User: The target is an HTH iclR-type domain-containing protein.

Target sequence: MRKDKVQNLVKIVKCLKQSEEGWLWIREIARRTKLHHKTVSRLINTHLSMFVDIQKFEPFNVQMVRIKPGTDINGIFRFLSVMEKIGSEKK

Starting nanobody, with each chain numbered sequentially: QLQLVESGGGLVQAGGSMRLSCAASGSIRGYMAGWHRQAPGKQRELVAAIYRRSTIYDDSVKGRFTISRDNTKNTVYLQMNSLKVEDTAVYYCARLDIGDDGATVYWGQGTQVTVSS

Modelled complex:
């Protein structure tokens, strides 16, 4: 996995970790991470789907995200560190 | 039970401005809030929403309308500028509460906005 993509995933996970209420709107994650909301959505769905719940809530039609209850958050960071290392070795 | 009370609607000429308020009977911090509108013969549609510091607007109002909130007054605002006849509708305040067991939506009773040419 490319270093820049791993850095963005780390920003997203840190943002979700700091939320005490659990759910965050994709656009609020994008604002806090300074990423485009489409980039946030793609990275979450492609690389974090096993660690998070994603749900669309009516009537606002908004996608909200939370870390699955009981998830080892340090385990997510270790996973991302391994993925970055694999990408570096593939150079 | 949470109550939402809209105010500020009425009659205004095209090109004019109007500010809607939605007072909540409890804290609005940490919840998504917004405005929907329903014009005669049309479905109720999202106008604007706010969550924390993030906002979204329907394309038809972008650049003319601004949603904001005051957490100390538990109030959500919709500033409407450069009003057009097609903005005529009943405007509804809404709040989305998301819990572990699901989501609950609260609606205000609505306030009429009429834009005359």
């Amino acid at each position: 996995m490319r270093k820049d993509k791993v850095q963005n995933l780390v920003k997203i996970v840190k943002c979700l970790k700091q939320s005490e209420e659990g759910w965050l709107w994709i656009r609020e994650i994008a604002r806090r991470t300074k990423l485009h909301h489409k980039t946030v959505s793609r990275l979450i769905n492609t690389h974090l789907s096993m660690f998070v719940d994603i749900q669309k809530f009516e009537p606002f039609n908004v996608q909200m995200v939370r870390i699955k209850p009981g998830t080892d958050i340090n385990g997510i960071f270790r996973f991302l560190s391994v993925m970055e290392k694999i990408g570096s070795e593939k150079k | 039970q949470l109550q939402l009370v809209e105010s500020g609607g009425g009659l205004v000429q095209a090109g004019g401005s109007m500010r809607l308020s939605c007072a909540a009977s409890g804290s609005i911090r940490g919840y998504m809030a917004g405005w929907h509108r329903q014009a005669p013969g049309k479905q109720r549609e999202l106008v604007a929403a706010i969550y924390r510091r993030s906002t979204i607007y329907d394309d038809s109002v972008k650049g003319r309308f601004t949603i904001s909130r005051d957490n100390t007054k538990n109030t959500v605002y919709l500033q409407m500028n450069s009003l057009k006849v097609e903005d005529t509708a009943v405007y509804y305040c809404a709040r989305l509460d998301i819990g572990d067991d699901g989501a609950t939506v609260y609606w205000g009773q609505g306030t009429q906005v009429t834009v005359s040419s």

All structures and binding outcomes here are computed predictions, untested by experiment.

The first candidate is Y51->F in the binder's CDR2. What happens?

Advisor: Y51 hydrogen-bonds to the backbone of target W23 and lies against L24, W25, E28 and M64. The candidate is predicted to bind better and becomes the best design so far. F51 loses the hydrogen bond but keeps the other contacts, so the hydroxyl may cost more to bury in this largely nonpolar patch than its bond repays.

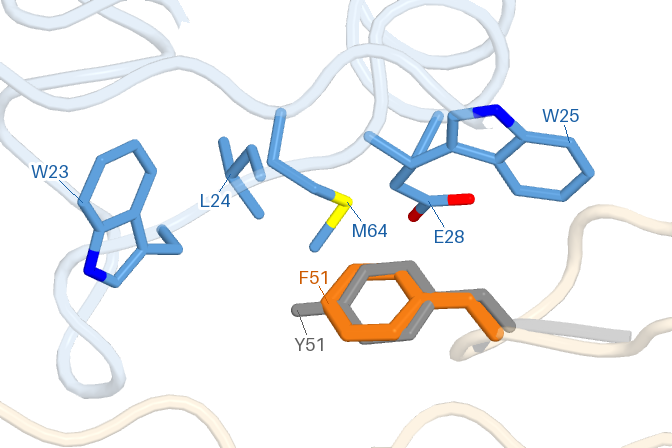
Y51->F, with the old side chain gray, the new one orange, and target W23, L24, W25, E28 and M64 blue. Each close-up shows one of several predicted models, with close polar atoms joined by dashes; only those that persist from model to model count as bonds in the text.

User: Building on the best design so far each time, what about F51->M + I98->D?

Advisor: F51 occupies that patch, while I98 in CDR3 meets target W23, F57 and M64. Predicted affinity falls sharply, with no reliable binding pose. Losing a ring and putting a charge among hydrophobic residues could both contribute.

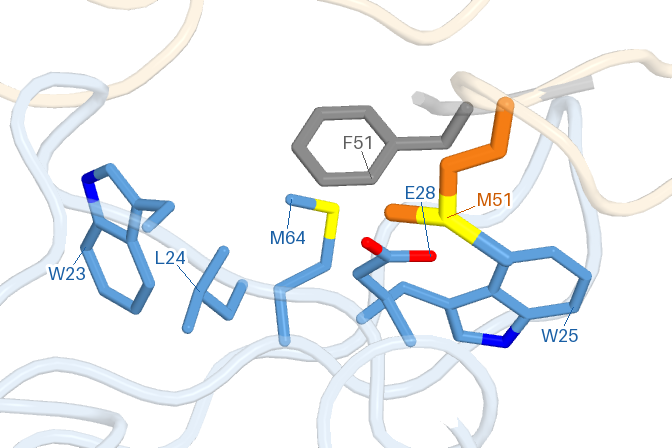
F51->M beside target L24, W25, E28 and M64.

User: And A33->E + F51->H + A94->G?

Advisor: Besides F51, this changes A33 in CDR1, which grazes target F60, and A94 in CDR3, which rests against it. The modelled interface deteriorates. H51 keeps only target W25 and E28, and G94 hardly reaches F60, although binder Y31 gains target E21 and W23. Reduced nonpolar contact is a plausible cause.

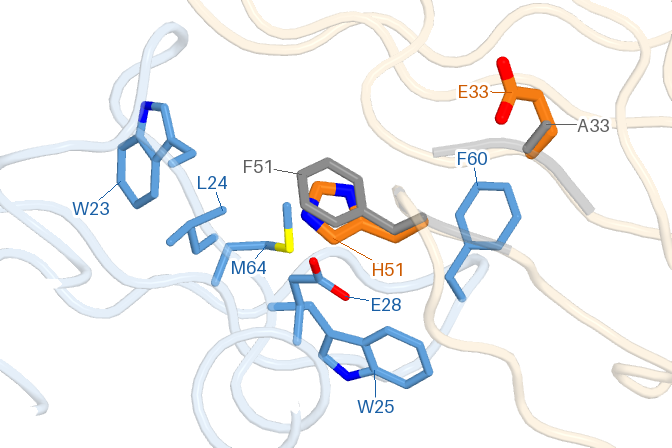
F51->H + A33->E with target W25, E28 and F60.

User: What does R52->K + R53->S + S54->G do in CDR2?

Advisor: R52 forms a salt bridge with target E21, R53 lies against target R31, and S54 hydrogen-bonds to target E28 and the R27 backbone. This is expected to hurt badly, and no dependable pose emerges. Losing the serine hydroxyl may matter, but that mutation is not isolated.

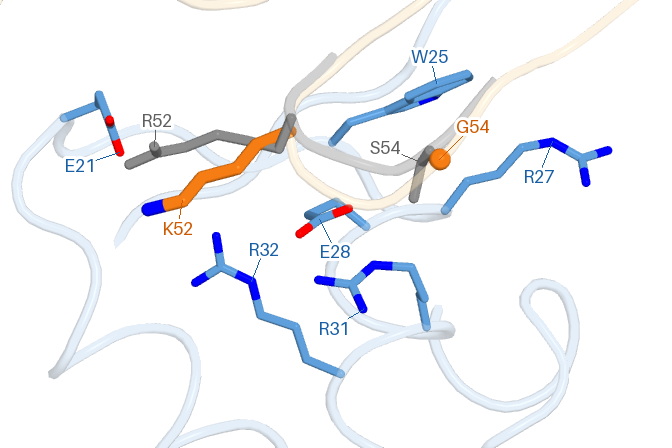
S54->G + R52->K laid onto the earlier pose, near target E21, R27 and E28.

User: How about R53->G + A103->S?

Advisor: R53 holds its positive charge close to target R31, and A103 in CDR3 touches target F57. Predicted affinity rises, and both mutations carry forward. The G53 backbone hydrogen-bonds to target E28, while S103 stays against F57. Relief of charge repulsion probably helps, though either mutation could contribute.

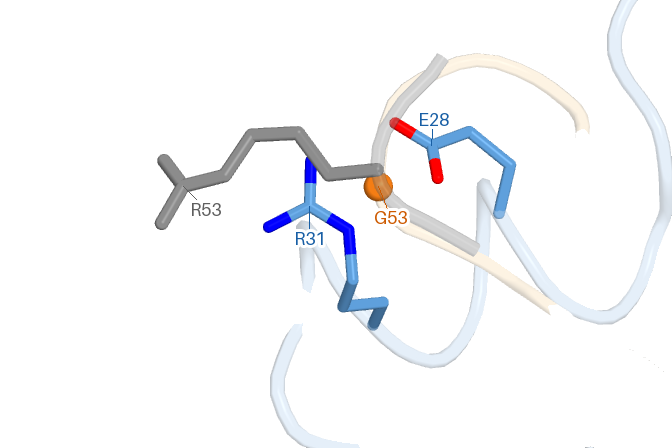
R53->G beside target E28 and R31.

User: What of L96->I + I98->L in CDR3?

Advisor: L96 contacts target F57 and F60, and I98 contacts target W23, F57 and M64. The candidate is predicted to bind far worse and cannot be placed reliably. Both swaps preserve size and hydrophobicity, suggesting that side-chain branching matters.

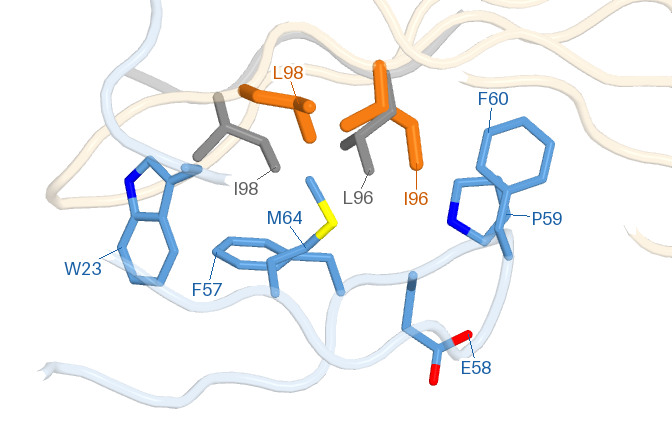
L96->I + I98->L overlaid on the earlier pose, with target W23, F57, F60 and M64.

User: And G30->D + F51->L + D100->G?

Advisor: G30 in CDR1 brushes target E21, F51 spans the patch around target W25, and D100 in CDR3 forms a salt bridge with target R66. Predicted affinity falls. D30 has no stable contact, L51 reaches only W25, and G100 offers R66 a backbone hydrogen bond instead. Thinner packing and the lost charge pair may both count.

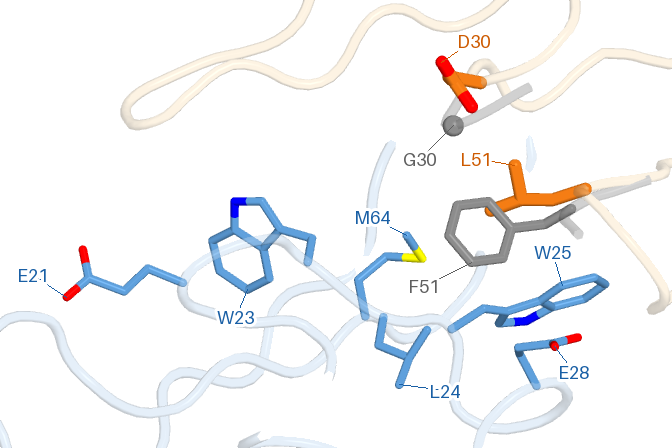
F51->L + G30->D with target E21, L24, W25 and M64.

User: What does G34->F do alone?

Advisor: G34 in CDR1 makes only glancing contact with target F60. The mutation is predicted to be very harmful, leaving no trustworthy pose. There may simply be no room for a ring here.

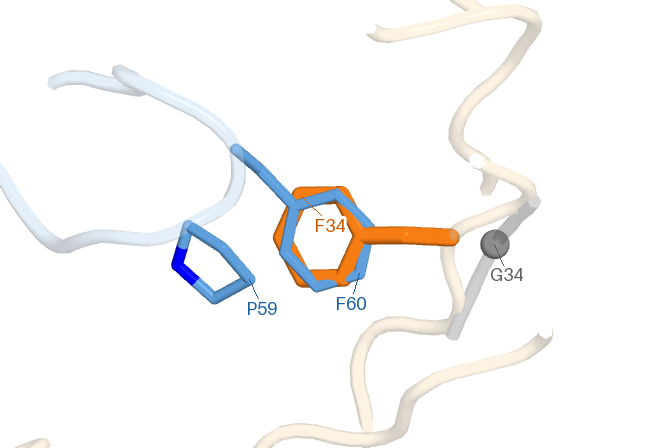
G34->F laid onto the earlier pose, near target P59 and F60.

User: And V105->L?

Advisor: V105 in CDR3 sits against target P59. The modelled interface deteriorates severely. L105 still touches P59 and binder M32 gains target M64, but binder F51, R52 and G53 lose contacts with target E28. The longer side chain may shift the nanobody, loosening CDR2.

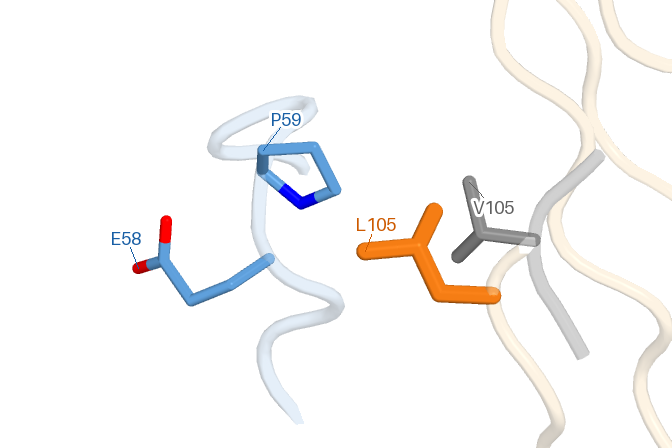
V105->L beside target E58 and P59.

User: How does A33->Y + R52->K + I98->W fare?

Advisor: A33 skims target F60, R52 pairs with target E21, and I98 lies among target W23, F57 and M64. It is predicted to bind worse. The replacements keep those contacts, but binder H36 loses its hydrogen bond and packing with target P59, and F51 loses target M64. Added bulk may displace the binder.

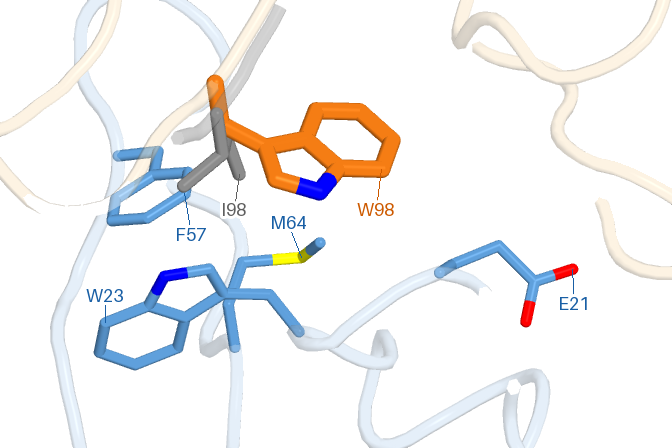
I98->W among target E21, W23, F57 and M64.

User: What about M32->F + A49->I + V105->E?

Advisor: M32 in CDR1 touches target W25, F60 and V62, A49 in CDR2 also meets F60, and V105 meets target P59. Predicted affinity drops steeply, and the pose is uncertain. Crowding around F60 or a charge beside P59 could be responsible.

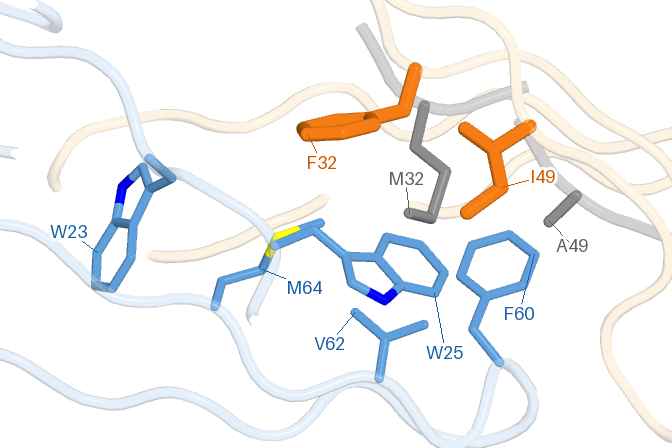
M32->F + A49->I with target W25, F60 and V62.

User: And M32->Y + I98->M?

Advisor: M32 lies against target W25, F60 and V62, and I98 against target W23, F57 and M64. The pair is expected to hurt greatly, with no credible pose. Both candidates with a ring at binder position 32 fare badly, hinting at limited space, though neither isolates it.

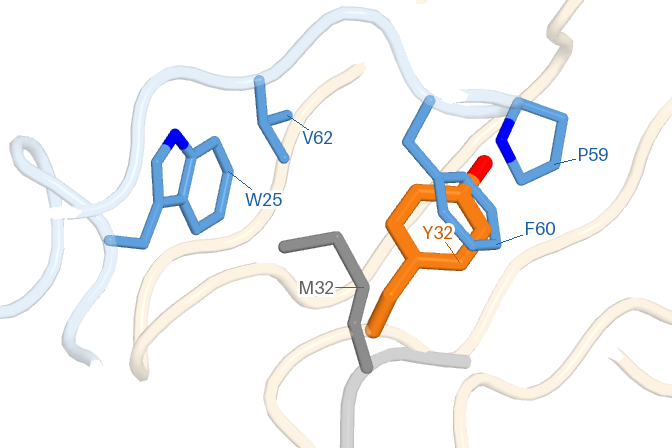
M32->Y overlaid on the earlier pose, with target W25, F60 and V62.

User: What happens with L96->N?

Advisor: L96 leans on target F57 and F60. Predicted affinity is about unchanged, and the best design so far keeps leucine. N96 instead hydrogen-bonds to the backbone of target E58, while binder I98 loses target M64 and D100 loses its salt bridge. The new bond may offset those losses.

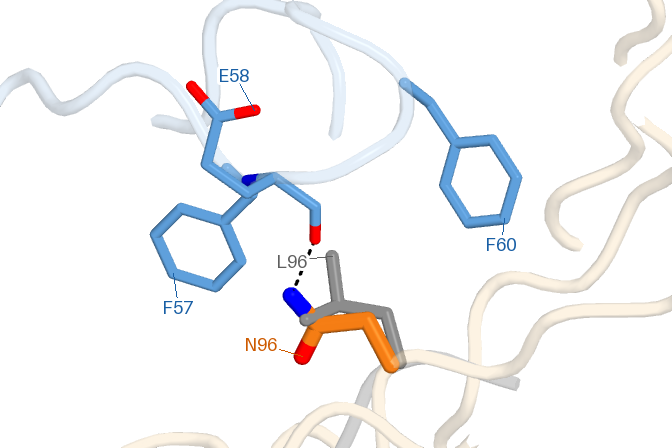
L96->N beside target F57, E58 and F60.

User: And G30->D by itself?

Advisor: G30 only just reaches target E21. The mutation is predicted to be harmful. D30 finds no lasting partner; it may be repelled by E21, or the loop may need glycine's flexibility.

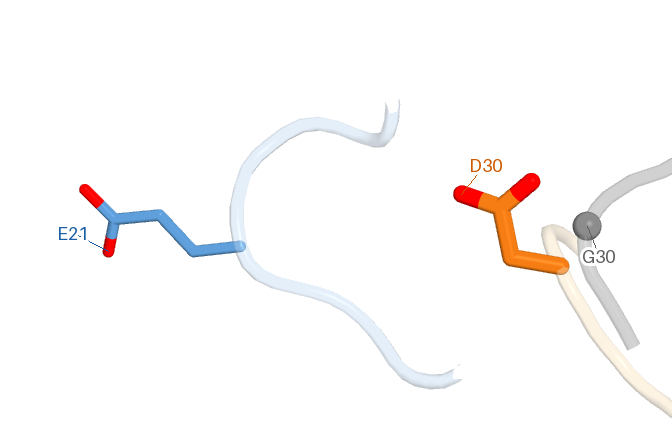
G30->D near target E21.

User: How about R29->S + T55->N + S103->G?

Advisor: R29 in CDR1 grazes target E20, T55 in CDR2 brushes target W25 and R27, and S103 rests on target F57. Predicted affinity falls. S29 has no stable contact, N55 remains peripheral, and G103 scarcely reaches F57. Small losses at the rim may add up.

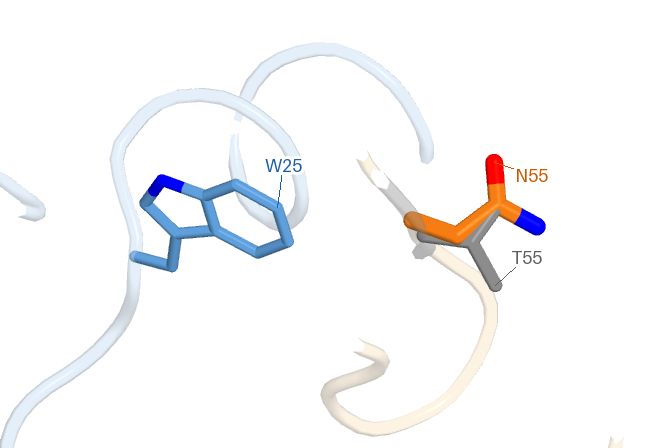
T55->N beside target W25.

User: What does G30->E + A49->T do?

Advisor: G30 lightly touches target E21, and A49 sits against target F60. The candidate is predicted to bind much worse. E30 has no steady partner and T49 retains F60, but binder F51 loses target L24 and E28, and R52 also loses E28. A branched residue may push CDR2 away, and the acid may repel E21.

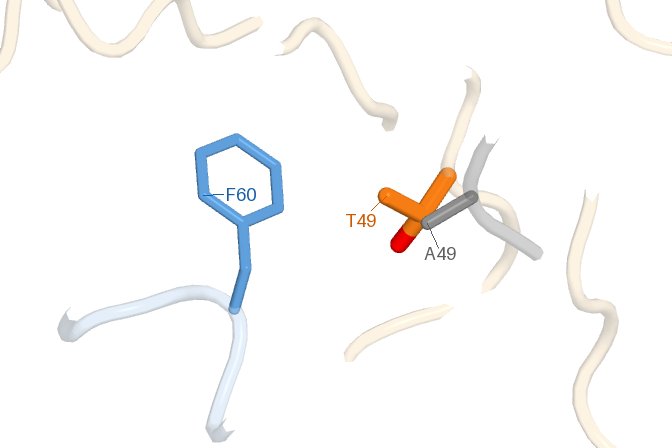
A49->T beside target F60.

User: And M32->I + I56->Q + I98->L?

Advisor: M32 contacts target W25, F60 and V62, I56 in CDR2 also contacts W25, and I98 contacts target W23, F57 and M64. The modelled interface improves, and all three carry forward. I32 trades W25 for F57 and M64, Q56 keeps W25, and L98 adds target E21. Binder D101 takes over from D100 in pairing with target R66 and hydrogen-bonds to W23.

A closer hydrophobic fit is plausible, but no single mutation can be credited. Since L98 is acceptable here, the earlier loss with L96->I + I98->L may reflect I96 or the different surroundings.

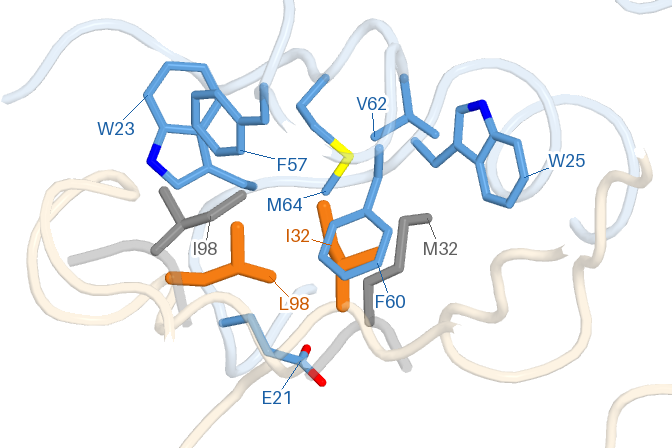
M32->I + I98->L among target W23, F57, F60, V62 and M64.

User: What about A33->R + A49->S?

Advisor: A33 grazes target F60, while A49 contacts it more fully. The pair is expected to hurt. R33 stays marginal, S49 only brushes target W25 and F60, binder I32 loses target F57, and the salt bridge to target R66 returns to D100. Looser packing around F60 may be the cause.

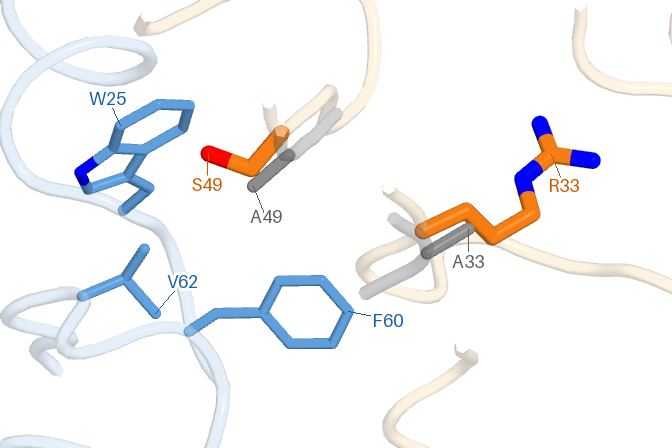
A49->S + A33->R with target W25, F60 and V62.

User: Which design is best overall?

Advisor: It carries M32->I + Y51->F + R53->G + I56->Q + I98->L + A103->S and is predicted to bind far better than the start, with a confidently modelled interface.

Its sequence: QLQLVESGGGLVQAGGSMRLSCAASGSIRGYIAGWHRQAPGKQRELVAAIFRGSTQYDDSVKGRFTISRDNTKNTVYLQMNSLKVEDTAVYYCARLDLGDDGSTVYWGQGTQVTVSS

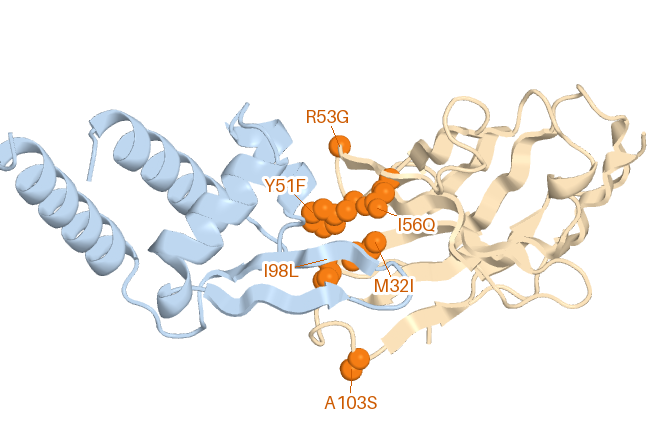
The final complex, with the target pale blue, the binder pale orange, and side chains that differ from the start as orange spheres.

User: What does this target want from a binder?

Advisor: The predictions favor closely fitted nonpolar side chains over target W23, W25, F57, F60, V62 and M64: a phenyl ring at binder position 51 and medium aliphatic residues at 32 and 98. Binder H36, L46, A49, A94, V105 and W107 surround target P59 and F60, with H36 bonding to the backbone. Position 96 accepts either leucine's packing or asparagine's hydrogen bond.

Around that core, they favor polar partners: binder R52 for target E20 and E21, G53 and S54 for target E28, and a CDR3 aspartate for target R66.

They argue against aspartate at binder position 30 and extra bulk at 34 or 105. Less certainly, because the mutations come in groups, they disfavor rings at 32, replacing A49 or F51, and a positive charge beside target R31.